Binder substitutions against a WGR domain-containing protein

The target is a WGR domain-containing protein, with the sequence: MSRSLCLTRQCLGLVTRIECVIKPLAGDNGRWTLLCAAGMSGAQPSAVKAQGPFYGPSVAEEALTAIAESLALQGYVECSEAPIWRLHLQAELRRVNGERHNPSGPFQRHPETDGQS

The starting minibinder has the sequence: GPRELARELKELADAKIAAGKETKGAIAAALFERMEEAGAAERVIEYFLERFTEYVGFGQGEMTFREFLFAVIDELEEMMLQ

Every structure and effect reported here is computed rather than measured.

Design 1. E50W replaces a glutamate in binder helix 3 that rests against the target's strand residues M40 and S46. By the model's reckoning, the variant is a much weaker binder than the starting design, which remains the reference. The model cannot place it on the target with confidence, so its contacts are unknown. The indole ring may be a poor fit where a flexible, polar side chain sits.

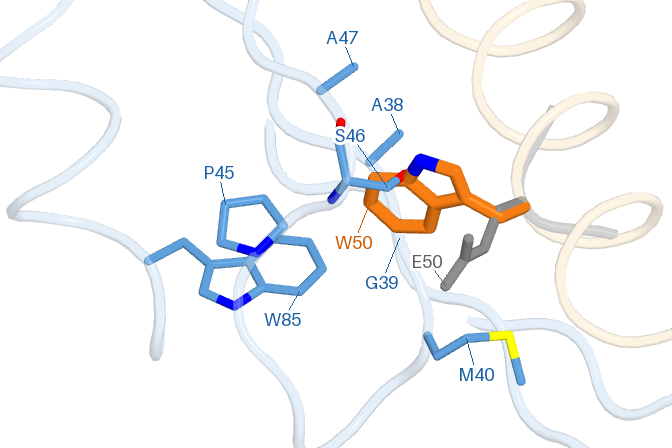
E50W laid onto the earlier design's pose near target M40, S46 and A47, with the old side chain gray, the new one orange and target residues blue. In every panel, a dashed line is a polar contact in that particular model; the text counts only contacts that most of the models share.

Design 2. A29D changes an alanine in binder helix 2 that has no consistent contact with the target. The substitution appears to boost predicted binding greatly, and this design becomes the reference. D29 forms a salt bridge with target R9, while binder F32 gains contact with target L14 and binder L49 with target C11. Pairing the arginine with an opposite charge probably supplies the gain, and may also settle the neighboring hydrophobic residues against the target.

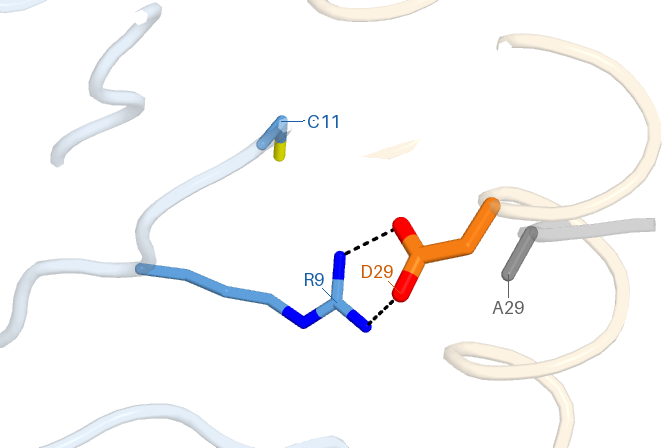
A29D with target R9 and C11.

Design 3. F58H alters a phenylalanine in binder helix 3 that lies across target strand residues C36, A37, A38, A47 and K49. Judged against the reference, the variant's modelled hold on the target is far looser, and F58 stays. No reliable arrangement of the complex emerges. Histidine is smaller and more polar than phenylalanine, so it likely suits this mostly nonpolar patch less well.

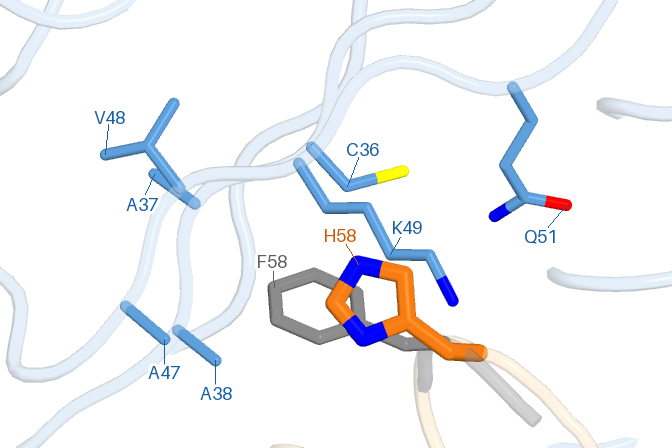
F58H laid onto the earlier design's pose, with target C36, A37, A38, A47 and K49.

Design 4. E50R reverses the charge of the binder glutamate beside target M40 and S46. Set against the reference, the prediction is far worse, and the substitution is dropped. R50 keeps M40 but loses S46, and binder F32 no longer meets target L14. The longer, positive side chain may be unable to sit beside the serine as glutamate does.

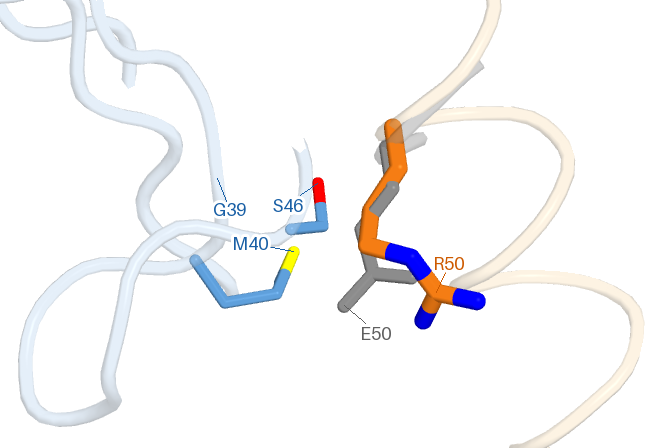
E50R with target G39, M40 and S46.

Design 5. G57Q adds a side chain in binder helix 3, where glycine only grazes target I18, Q51, I67 and L71. The predicted outcome for engagement of the target is a loss, so G57 is retained. Q57 packs against target I18 and C36, but its binder neighbor F58 loses target A38. A likely reading is that glycine leaves room for a close approach, whereas glutamine pushes a polar amide into a tight, largely hydrophobic space.

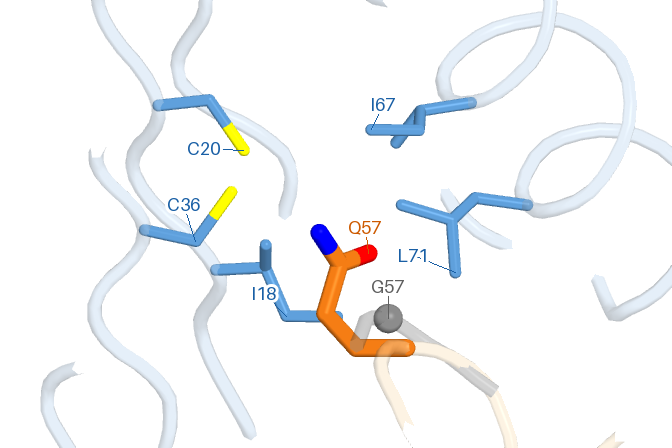
G57Q with target I18, C20, C36, I67 and L71.

Design 6. F58Y adds a hydroxyl to the binder ring that covers target C36, A37, A38, A47 and K49. The model rates this variant a much weaker binder than the reference, which stands. Y58 keeps C36 and K49 but no longer reaches the alanines. Burying a hydroxyl is costly without a hydrogen-bond partner, and this may draw the ring away from the nonpolar surface.

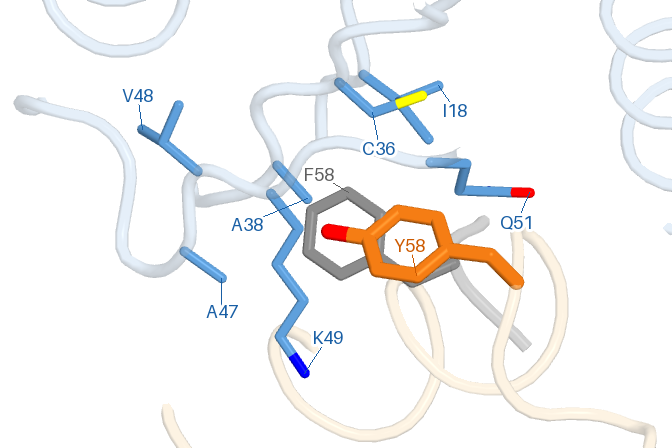
F58Y with target C36, A38, A47, K49 and Q51.

Design 7. G57Y puts an aromatic ring in place of the binder glycine that lightly brushes target I18, Q51, I67 and L71. In the prediction it appears to compromise binding severely, and it is not kept. Y57 packs only against target C36, and binder F58 again loses target A38. The penalty exceeds that of glutamine, which suggests that bulk here interferes with the seating of F58.

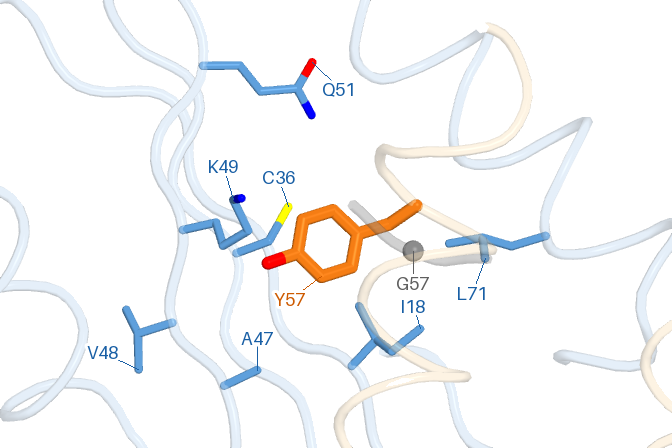
G57Y with target I18, C36, Q51 and L71.

Design 8. E50A trims the binder side chain that contacts target M40 and S46 down to a methyl group. Compared with the reference, the variant's computed grip is much looser, and the substitution is discarded. A50 makes only a glancing contact with S46 and none with M40. Alanine is comfortable in a helix, so the cost more likely comes from the missing reach and carboxylate than from damage to the fold.

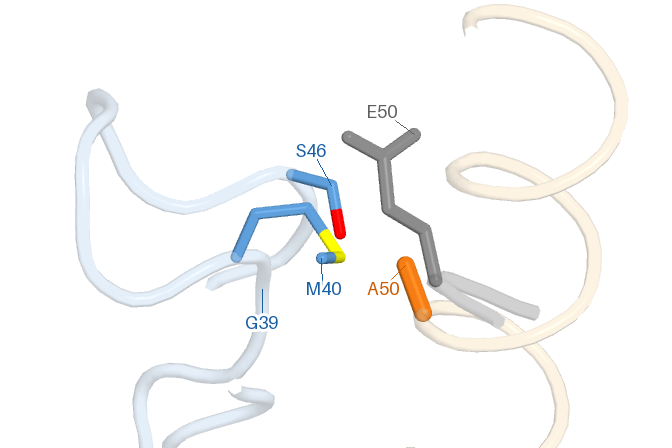
E50A with target G39, M40 and S46.

Design 9. E50L places a branched hydrocarbon where the binder's glutamate meets target M40 and S46. The computed result is far worse than the reference, which is unchanged. L50 touches both residues as well as target G39, and binder T53 gains a hydrogen bond to target T16. These contacts do not explain the loss. Glutamate's charge or polarity may contribute something that packing cannot replace.

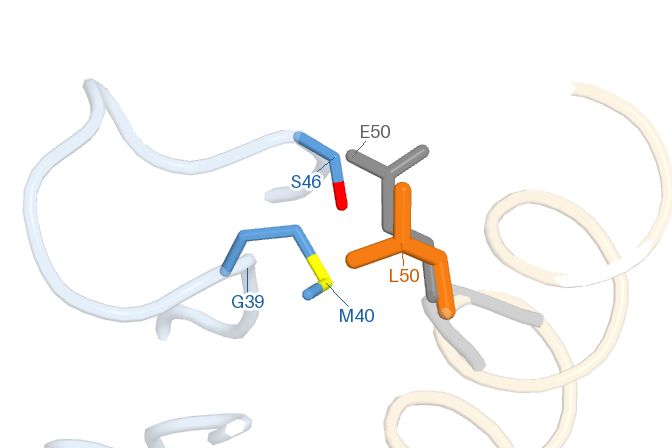
E50L with target G39, M40 and S46.

Design 10. F58N swaps the binder ring lying on target C36, A37, A38, A47 and K49 for a short amide. The expected effect on engagement is a large loss, and F58 is retained. The modelled complex is too uncertain for contacts to be read. Taken with histidine and tyrosine, asparagine suggests that this patch needs a broad side chain free of polar groups.

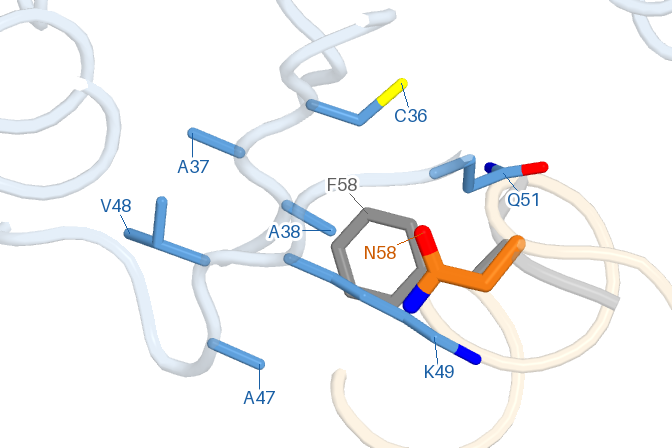
F58N laid onto the earlier design's pose, with target C36, A37, A38, A47 and K49.

Design 11. E50D shortens the binder residue next to target M40 and S46 by one methylene while keeping its charge. By the model's estimate, the variant binds much more weakly than the reference, and it is set aside. D50 still meets S46 but loses M40, and binder F32 parts from target L14. Negative charge alone seems insufficient: the substitutions at this position point to a need for glutamate's length and chemistry together.

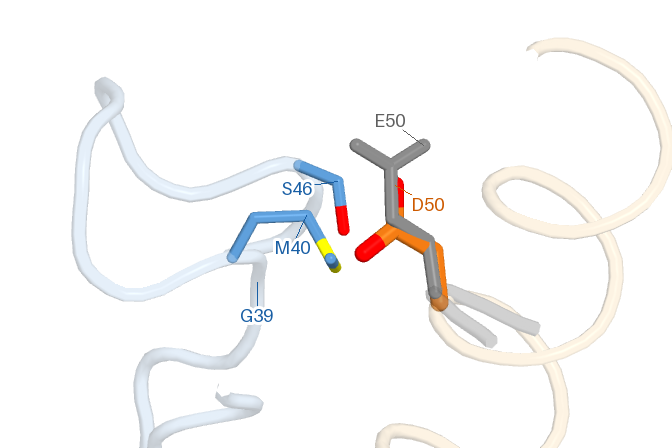
E50D with target G39, M40 and S46.

Design 12. V56L lengthens a hydrophobic residue in binder helix 3 that sits against L71 in a target helix and Y76 in a target loop. The substitution appears to strengthen predicted binding, and it joins A29D in the reference. L56 packs against target L71 and Q74, and binder T53 gains contact with target A38. Leucine probably reaches the target helix more comfortably, and it also favors helical structure more than beta-branched valine does.

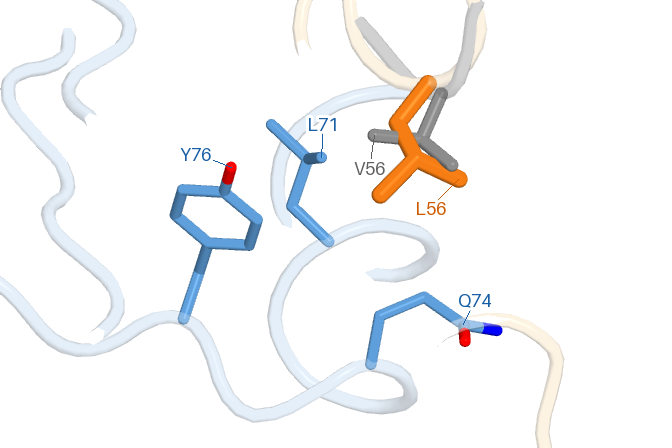
V56L with target L71, Q74 and Y76, the old binder laid onto the new pose.

Design 13. E54M replaces a glutamate in binder helix 3 that hydrogen-bonds to target S46 and leans on A47. Relative to the reference, the predicted hold is far looser, so E54 stays. M54 packs against target A38, A47 and K49 but lacks the hydrogen bond. Binder E50 now bonds to S46 and touches target G39, and binder E46 meets target M40. Meanwhile binder L49, T53 and F58 lose target M40, T16 and A38, respectively. The new contacts apparently do not repay the loss of the original polar anchor and the disturbed packing along the helix.

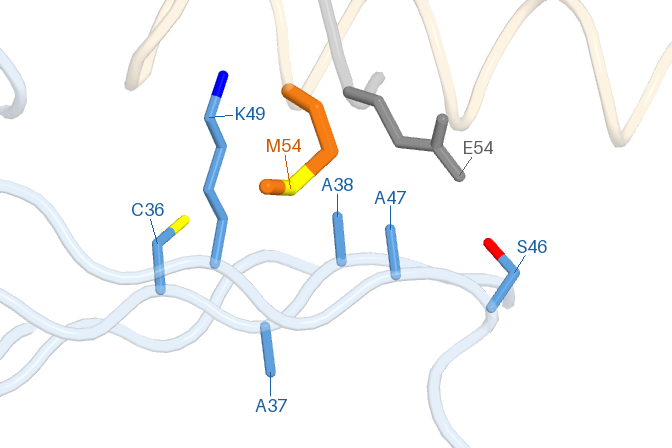
E54M with target A38, S46, A47 and K49.

Design 14. K24R exchanges one positive side chain for another in binder helix 2, where the backbone hydrogen-bonds to target Q74. The prediction is about equivalent to the reference, which keeps K24. R24 makes the same backbone bond. Because that contact uses the main chain, a conservative change of side chain plausibly matters little.

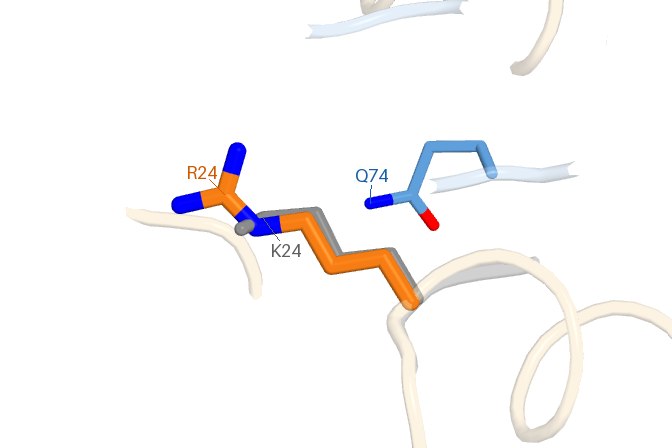
K24R with target Q74.

Design 15. F32A removes a ring in binder helix 2 that lies against target C11, L12 and L14. The modelled outcome for engagement is an improvement, and F32A is carried into the reference. A32 only skims C11 and L12, but binder E36 now contacts target L12, and binder E42 and E46 reach target L14. Binder L49 loses target M40, and binder T53 loses target A38. The ring may act as a spacer whose removal lets surrounding residues close in on the target's leucines.

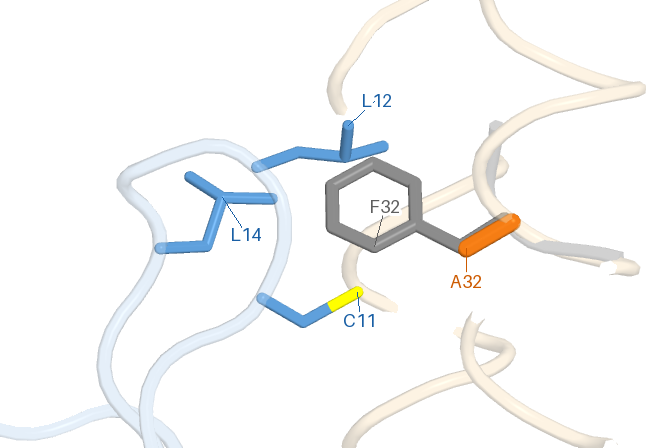
F32A with target C11, L12 and L14.

Design 16. G25E introduces an acidic side chain in binder helix 2, where the glycine backbone hydrogen-bonds to target R9 and Q74. As the model sees it, the variant is a much weaker binder than the reference, and G25 remains. E25 has no lasting target contact, and binder E33, T53 and F58 lose target L12, I18 and A37, respectively. Although glutamate could in principle pair with R9, a side chain here probably blocks the close approach that the backbone bonds require.

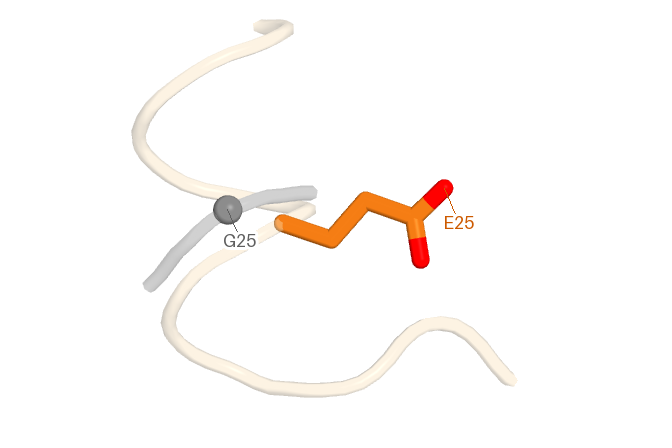
G25E, with the old binder laid onto the new pose and no target residue close enough to be drawn.

The best overall is design 15, A29D/F32A/V56L. It is predicted to bind far better than the starting design, and its interface is modelled with confidence.

Its sequence is: GPRELARELKELADAKIAAGKETKGAIADALAERMEEAGAAERVIEYFLERFTEYLGFGQGEMTFREFLFAVIDELEEMMLQ

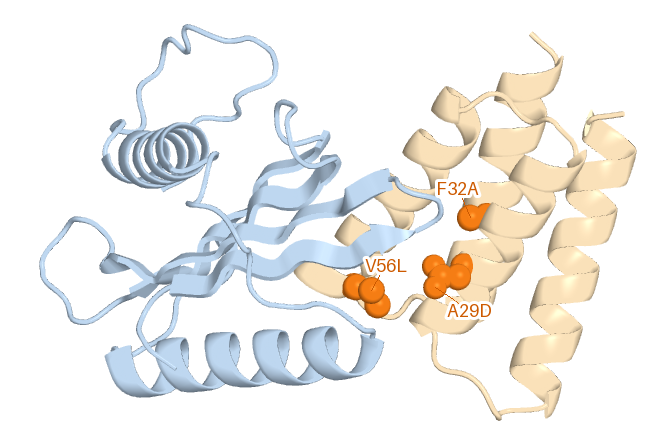
The whole final complex, with the target pale blue, the binder pale orange and the A29D/F32A/V56L side chains as orange spheres.

On binder helix 3, the predictions favor a hydrophobic core with specific polar neighbors. Position 58 prefers phenylalanine over the target patch around C36, A38 and A47, with glycine at 57 apparently leaving it room. Position 56 prefers leucine to valine against target L71, Q74 and Y76. Glutamate is favored at 50, beside target M40 and S46, and at 54, where it hydrogen-bonds to S46. Binder L49 lies on target C11 and L14, and binder T53 hydrogen-bonds to target Y76, although neither position is varied here.

On binder helix 2, the predictions favor aspartate at 29 to pair with target R9, glycine at 25 for backbone bonds to target R9 and Q74, and alanine over phenylalanine at 32. Position 24 accepts lysine or arginine. They argue against polar groups at 58, added bulk at 25 or 57, methionine at 54, and every tested replacement for E50, including those that keep its charge or its contacts.